Target: UspA domain-containing protein

Target sequence: MKLLVAIDGSAGALAALRFAMDLAAAGLPCSFVLVNVQEPASLYEVMTAHDAERIDAVRSAAGADLLRPAEALLEAAGHGFESEVAGGAPENLIPELAENYGCDLILLGARGAGHPEAGGLGKVALAVLTTATVPVTIVRQLAQDDGNSDAGDDGGRPNEEGV

Starting minibinder sequence: GAAEAEAAYGRSIAEVQAIMDEFFEELRRAESMAEGLRLIANAKRRLMRKISGLKSFTEEQKRIAKGWVEVEMRIGLQEAIYGEHRRLRRQQ

Co-folded model of the target and the binder:
Amino acid sequence: MKLLVAIDGSAGALAALRFAMDLAAAGLPCSFVLVNVQEPASLYEVMTAHDAERIDAVRSAAGADLLRPAEALLEAAGHGFESEVAGGAPENLIPELAENYGCDLILLGARGAGHPEAGGLGKVALAVLTTATVPVTIVRQLAQDDGNSDAGDDGGRPNEEGV
Amino acid sequence: GAAEAEAAYGRSIAEVQAIMDEFFEELRRAESMAEGLRLIANAKRRLMRKISGLKSFTEEQKRIAKGWVEVEMRIGLQEAIYGEHRRLRRQQ
């Protein structure tokens, strides 16, 4: 199987990668495709930077930097992978890249920054679910336990709030 | 005055951005490579004409905005190619 993991530098995207690696550790014979999709620079951003070609080059380099931690995790675990930085709208390119690489499954984090504890799906996740031609797995990052403070013994707040 | 000029500049940025956003929405719905290429050519002409006519942009700002249109049209071409590959696979 070929597993596409979308990486945007969020903890949710890395959680999606770790879940995909858990599938491999459980015995799924697979390889990985890591993709970062850089949204096009807005006109406002280009006007501020005074150079459309330069901001495009910086965006591509930033995408490569965002992939590096994910690549390091796969290298350390000895997994085969390909990686790509693509420019465009993530909700459109993620399904397209999955088809182009012949991926069997797409893995994403659940959302952008708006609703981590509410369990809501981000715009990209919702759009990919509606347009992808392969199964999509949405991985939620559970809230971190902060019980090493004095609050751990009080019992007023559960340590696993985002179960 | 200055506040009105700043507002006109911001409105012009938003207007040009909206045309680009509409283009990408149309491009995503294209049903052939030929349609995608027509949309790209038409969007480029429309955006270049719009930018050239903006009194709220200096000539340098027009030049920078036109550079942005060139970058975005290359991205549009790549999206059209991806869409054609998807359509060909689904037809089989």

All structures and outcomes here come from computation, and none was measured in an experiment.

## Step 1: E72T

Glu72, on the binder's third helix, only grazes the target's loop residues Pro40 and Ala41. With E72T, predicted binding is improved, and this variant becomes the incumbent, the design on which further mutations are made.

Thr72 rests against Pro40, as does binder Phe24. Binder Val71 and Ile75 pick up target Glu53 and Gly87, respectively, while binder Tyr82 leaves target Glu96. A short, uncharged side chain probably suits the nonpolar proline ring better than a carboxylate.

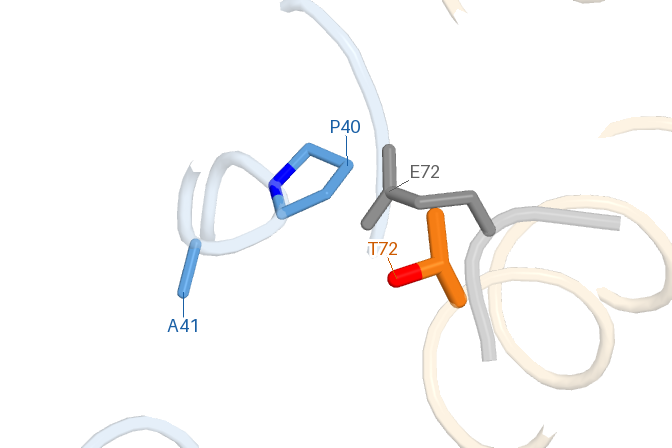
E72T beside target Pro40 and Ala41, with the old side chain in gray, the new one in orange and target residues in blue. The close-ups each come from a single predicted structure, whose polar contacts are dashed; the text goes by what most predictions agree on, which may be fewer bonds.

## Step 2: I13E, Q17L, E79S

On the binder's first helix, Ile13 lies against target Leu43 and Tyr44, and Gln17 touches target Ser42 and hydrogen-bonds to the Leu43 backbone. On the third, Glu79 meets target Leu93. Together, I13E, Q17L and E79S leave predicted binding essentially unchanged, so the incumbent stays.

Leu17 sits against Leu43 without the hydrogen bond, and Glu13 and Ser79 make only faint contact. Binder Tyr9, Val16 and Phe24 lose packing, while Tyr82 regains target Glu96. The contacts do not explain why these losses cost so little.

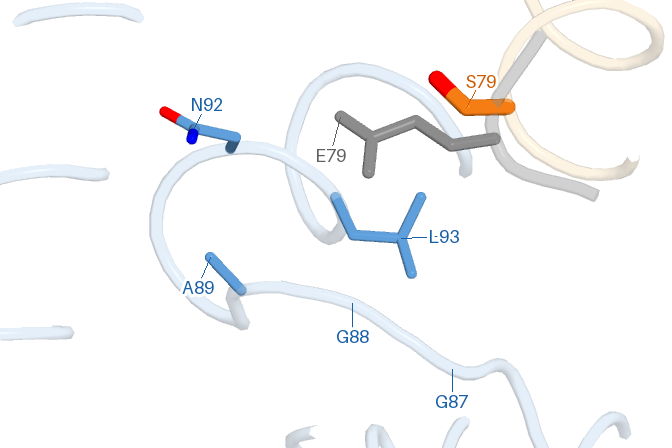
E79S with target Gly87, Asn92 and Leu93.

## Step 3: R89I

Near the binder's C-terminus, Arg89 hydrogen-bonds to the backbone of target Glu99 and touches Asn100. Predicted binding is about the same with R89I, which is not kept.

Ile89 still reaches Asn100, and binder Arg86 gains contact with target Pro95. The lost hydrogen bond appears dispensable.

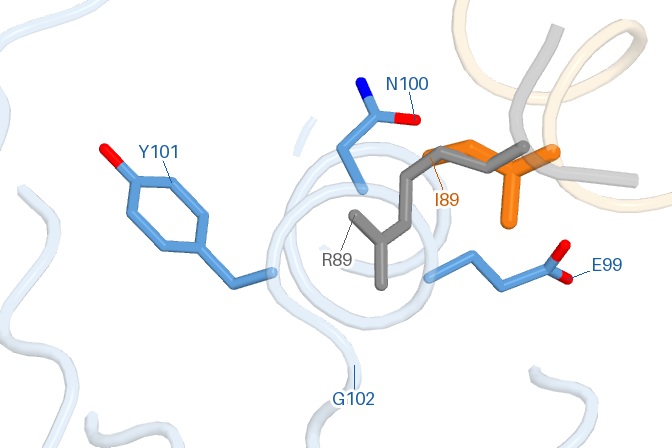
R89I with target Glu99 and Asn100.

## Step 4: G83Y

G83Y puts an aromatic ring on the third helix, where Gly83 only brushes target Glu96. The incumbent remains, as predicted binding is effectively unchanged.

Tyr83 does lie against Glu96, but covering a charged surface residue may bring little benefit.

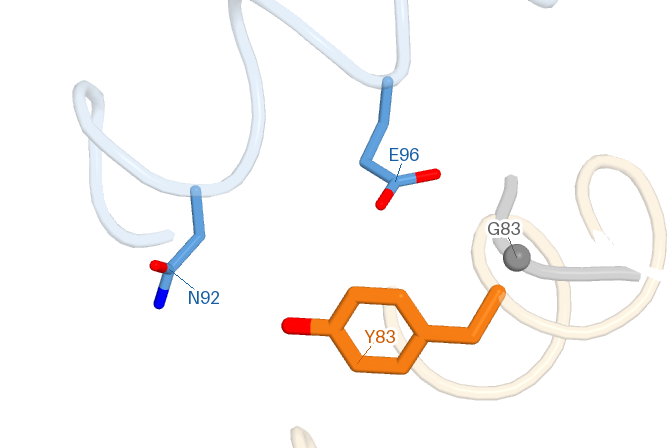
G83Y with target Asn92 and Glu96.

## Step 5: R89S

R89S replaces the arginine that contacts target Glu99 and Asn100 with a small polar residue. Predicted binding holds roughly steady, and the mutation is set aside.

Ser89 has no lasting contact with the target, which suggests that this position contributes little.

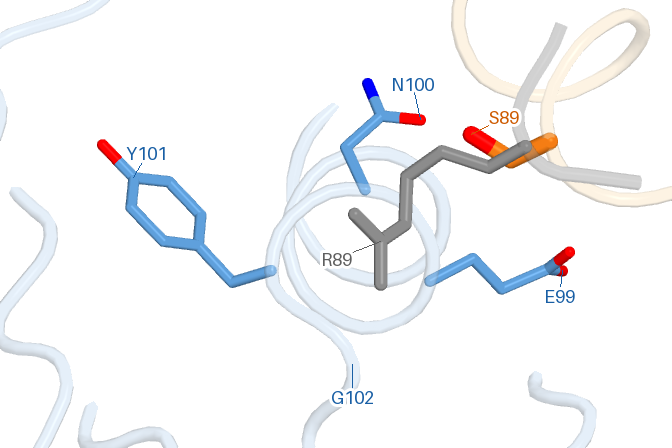
R89S with target Glu99 and Asn100.

## Step 6: A65E, W68E, Y82W

These mutations all fall on the third helix. Ala65 skims target Leu43 and Met47. Trp68 hydrogen-bonds to the backbone of target Ala41 and nestles against Ser42, Leu43 and Val46. Tyr82 touches target Glu84, Ala86, Leu93 and Leu97, with a hydrogen bond to Glu84 and a backbone hydrogen bond to Asn100. Predicted binding is greatly reduced by the combination, and it is dropped.

The variant cannot be placed reliably on the target. Trading a large indole for a charge beside nonpolar residues is a plausible cause, though this step does not separate the mutations.

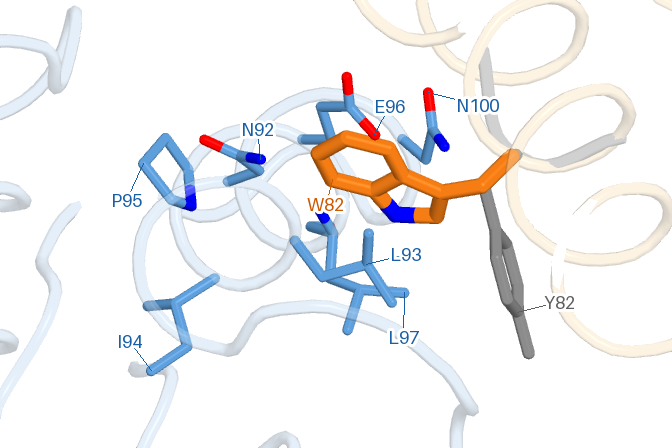
Y82W, laid onto the incumbent's pose, with target Leu93, Glu96, Leu97 and Asn100.

## Step 7: H85L

His85, late in the third helix, leans on target Asn100. H85L makes no appreciable difference to predicted binding and is not carried forward.

Leu85 hardly reaches Asn100, so that contact seems to matter little.

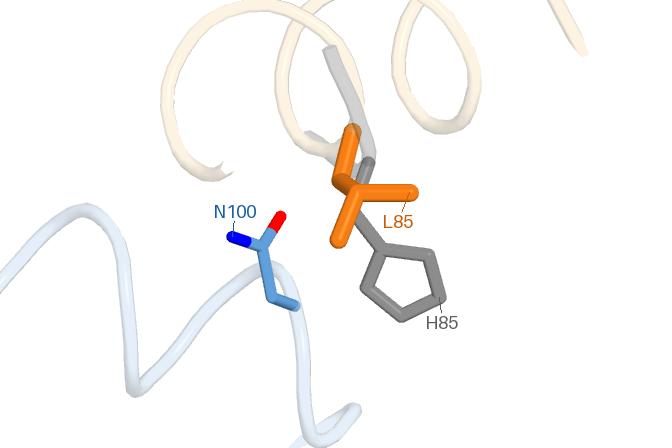
H85L with target Asn100.

## Step 8: Q61E

Early in the third helix, Gln61 lies against target Met47. Adding a negative charge through Q61E leaves predicted binding about unchanged, and Gln61 stays.

Glu61 keeps the contact, probably because both side chains offer the methionine the same short carbon stem.

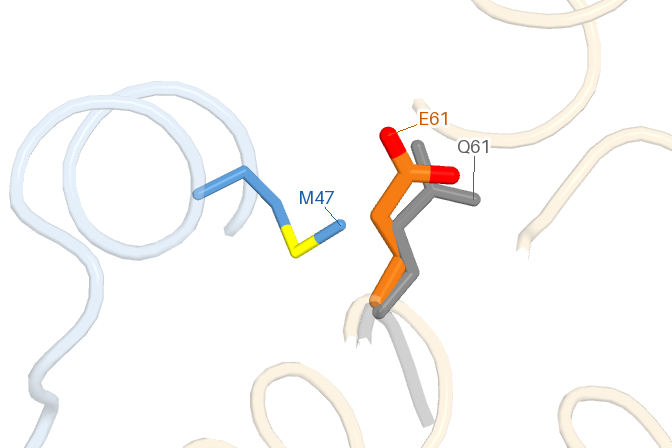
Q61E with target Met47.

## Step 9: G67V, W68L, R90Y

Binder Gly67 grazes target Ala52, binder Trp68 sits against the target's Ala41 to Val46 stretch, and binder Arg90 forms a salt bridge with target Glu99. With G67V, W68L and R90Y, predicted binding is sharply reduced. The incumbent is retained.

No dependable model of the complex emerges. Leucine lacks the indole's breadth and hydrogen bond donor, valine may crowd Ala52, and tyrosine cannot form the salt bridge. Any of these could contribute.

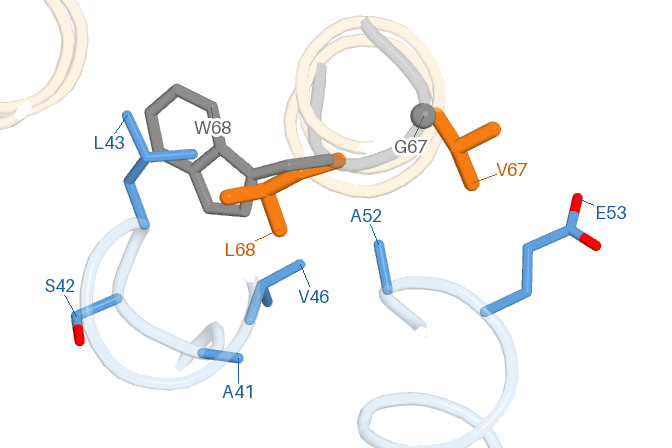
W68L and G67V with target Ala41, Ser42, Leu43, Val46 and Ala52.

## Step 10: Q78L

From the third helix, Gln78 hydrogen-bonds to the backbone of Gly87, on a target strand. Q78L reduces predicted binding and is discarded.

Leu78 finds no stable partner. Binder Tyr82 also loses target Ala86, and binder Arg86 loses both its packing with target Glu96 and its salt bridge to Glu99. The glutamine's hydrogen bond may help hold this part of the helix in place.

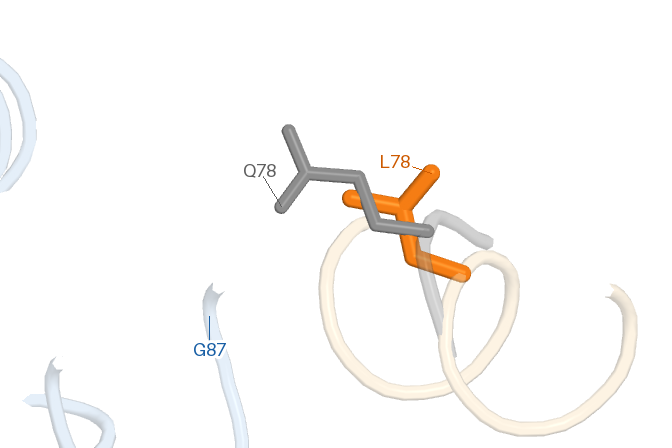
Q78L with target Gly87.

## Step 11: Q61I

Q61I makes the binder residue beside target Met47 branched and nonpolar. Predicted binding is much the same, so the incumbent stands.

Ile61 touches Met47, while binder Tyr9 no longer does. Position 61 appears tolerant, since neutral polar, acidic and nonpolar side chains fare alike.

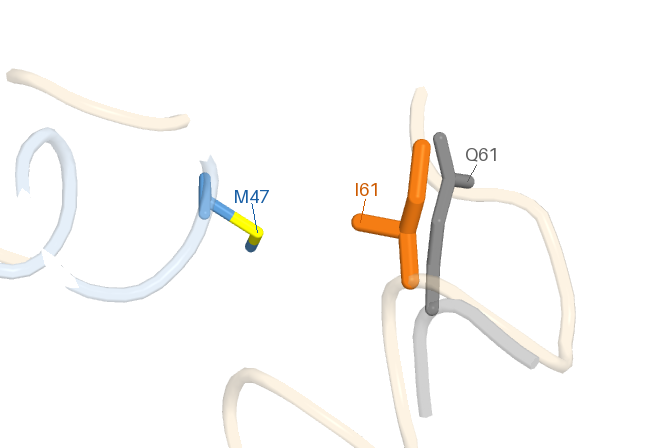
Q61I with target Met47.

## Step 12: R74Y

Arg74, midway along the third helix, forms a salt bridge with Glu53 on a target helix. Under R74Y, predicted binding is reduced, and the arginine is kept.

Tyr74 makes no persistent target contact. The likely cost is the lost charge pairing with this acidic patch.

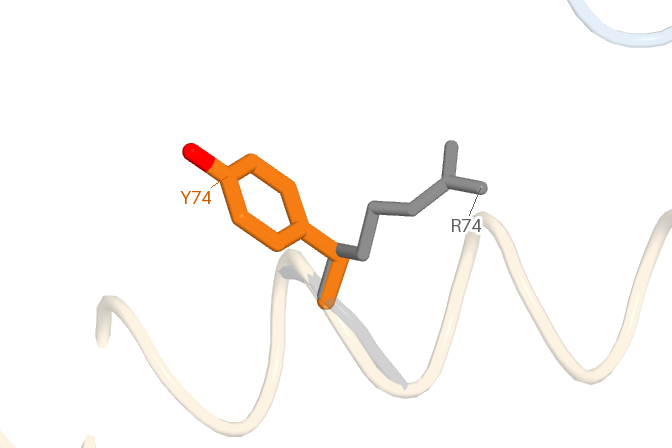
R74Y, with the old binder laid onto the new pose and no target residue near enough to draw.

## Step 13: Q17F

Q17F replaces the first-helix glutamine that touches target Ser42 and hydrogen-bonds to the Leu43 backbone. Predicted binding is reduced by a wide margin, and the mutation is rejected.

The variant's placement is too uncertain to assign contacts. Leucine also gave up the hydrogen bond in step 2, alongside other mutations, at little cost. The bulk of the rigid ring is therefore the likelier problem.

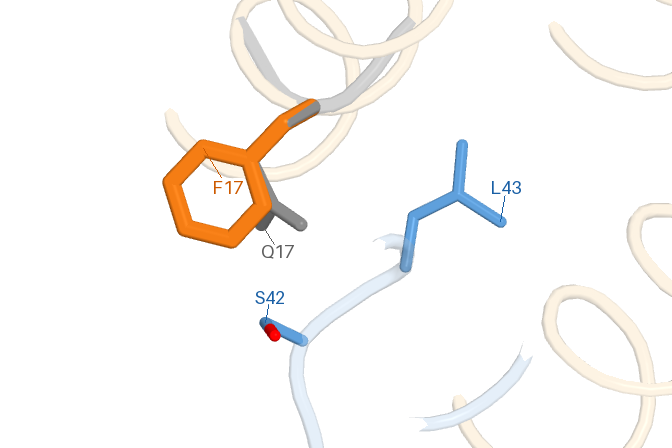
Q17F, laid onto the incumbent's pose, with target Ser42 and Leu43.

## Step 14: Y82R

Binder Tyr82 spans Glu84 and Ala86 on the target and reaches its helical residues Leu93, Leu97 and Asn100. Y82R improves predicted binding and joins E72T in the incumbent.

Arg82 forms a salt bridge with target Glu96, lies along Leu93 and Glu96, and hydrogen-bonds to the Gly87 backbone. The backbone hydrogen bond to Asn100 persists. Elsewhere, binder Arg90 gains packing with target Glu99, while binder Phe24 and Glu79 lose theirs with target Pro40 and Leu93. Arginine probably fits because its stem can cover the leucine while its charged tip pairs with nearby oxygens.

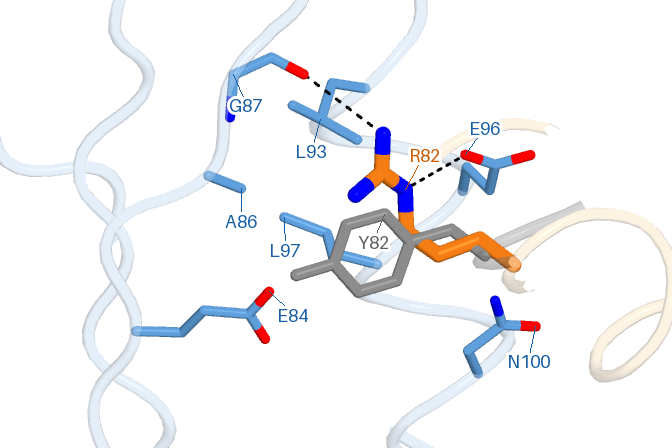
Y82R with target Glu84, Gly87, Leu93, Glu96 and Asn100.

## Step 15: A3E

Ala3, near the binder's N-terminus, has no regular contact with the target. Predicted binding is practically unchanged by A3E, which is left out.

Glu3 makes no lasting contact either, presumably because it lies away from the interface.

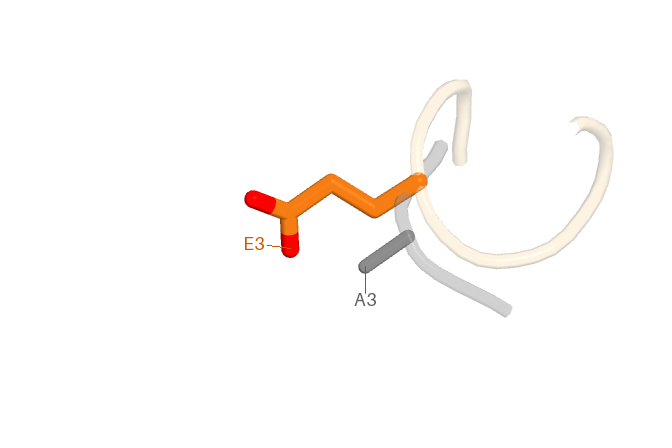
A3E, with no target residue near enough to draw.

## Step 16: V71I

V71I adds a carbon to a third-helix side chain that sits against target Ala52, Glu53 and Asp56. The result is reduced predicted binding, so Val71 remains.

Ile71 touches the same residues, and binder Arg89 even gains packing with target Glu99 and a hydrogen bond to Asn100. These contacts do not account for the decline, although the space may be too tight for isoleucine.

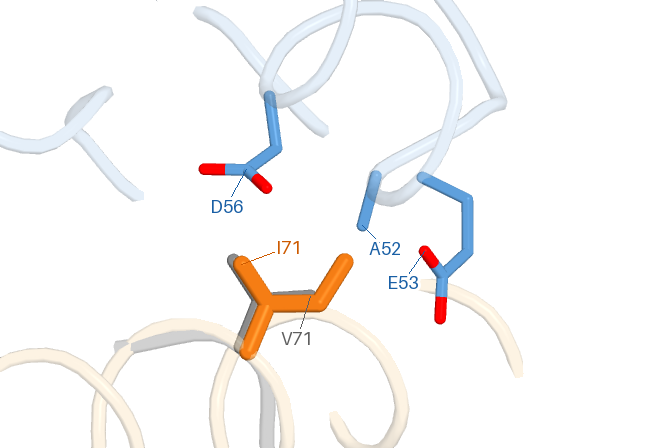
V71I with target Ala52, Glu53 and Asp56.

## Step 17: W68M

W68M changes only the tryptophan that hydrogen-bonds to target Ala41 and covers Ser42, Leu43 and Val46. Predicted binding is reduced, and the incumbent keeps Trp68.

Met68 touches target Leu43, Val46 and Ala52 but gives up Ser42 and the hydrogen bond. Binder Gln17 also loses Ser42, and binder Ile75 and Arg82 lose target Gly87, though binder Arg74 gains a salt bridge to target Asp56. Nonpolar contact alone seems unable to replace the indole's shape and donor group, which fits steps 6 and 9.

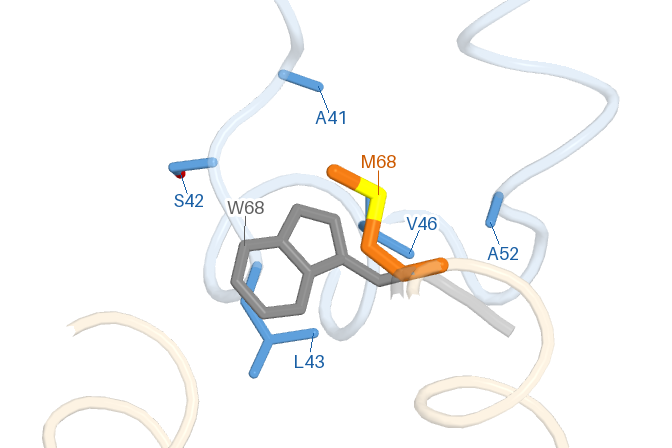
W68M with target Ala41, Ser42, Leu43, Val46 and Ala52.

## Step 18: R28N, E79Q, R89N

Arg28, on the binder's first helix, rests on target Asn92. Binder Glu79 now only brushes target Glu96, and binder Arg89 contacts target Glu99 and Asn100. When R28N, E79Q and R89N are combined, predicted binding is improved, and all three enter the incumbent.

Each new residue only grazes its predecessor's partners, and binder Arg90 loses its packing with Glu99 while keeping the salt bridge. The contacts offer no explanation for the gain, and no single mutation can be credited.

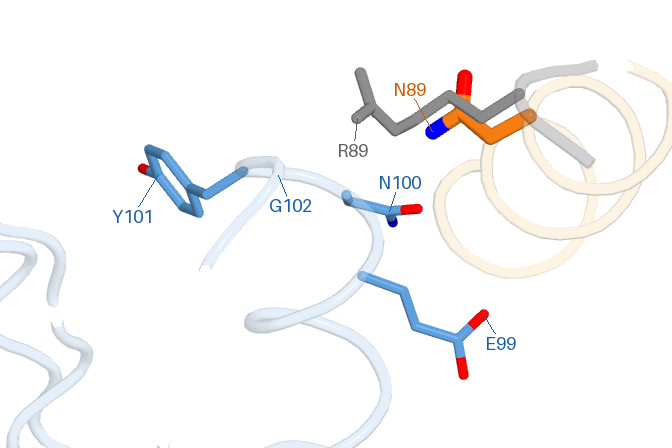
R89N with target Glu99 and Asn100.

## The best design and what the target favors

The best design carries R28N, E72T, E79Q, Y82R and R89N. Its predicted binding is greatly improved over the start, and its interface is modelled with confidence.

Final sequence: GAAEAEAAYGRSIAEVQAIMDEFFEELNRAESMAEGLRLIANAKRRLMRKISGLKSFTEEQKRIAKGWVEVTMRIGLQQAIRGEHRRLNRQQ

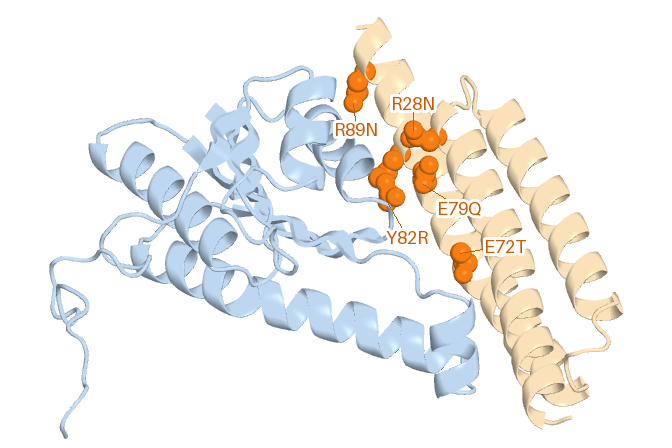
The whole final complex, with the target in pale blue, the binder in pale orange and side chains that differ from the start as orange spheres.

The predictions favor a binder that covers the target's largely nonpolar stretch from Pro40 to Met47. Binder Trp68 is central, offering both a broad ring and a hydrogen bond to the target backbone. Binder Tyr9, Ile13, Val16, Phe57, Ile64 and Ile75 supply surrounding packing, and threonine is preferred to glutamate at position 72.

The target's acidic patches and exposed backbone favor polar partners on the binder: Arg74 for Glu53, Arg82 for Glu96, and Gln78 for Gly87. Binder positions 3, 61, 83, 85 and 89 tolerate the substitutions tried.

The predictions argue against replacing Trp68, placing phenylalanine at 17, enlarging Val71 to isoleucine, or removing the charge at 74 or the hydrogen-bonding side chain at 78.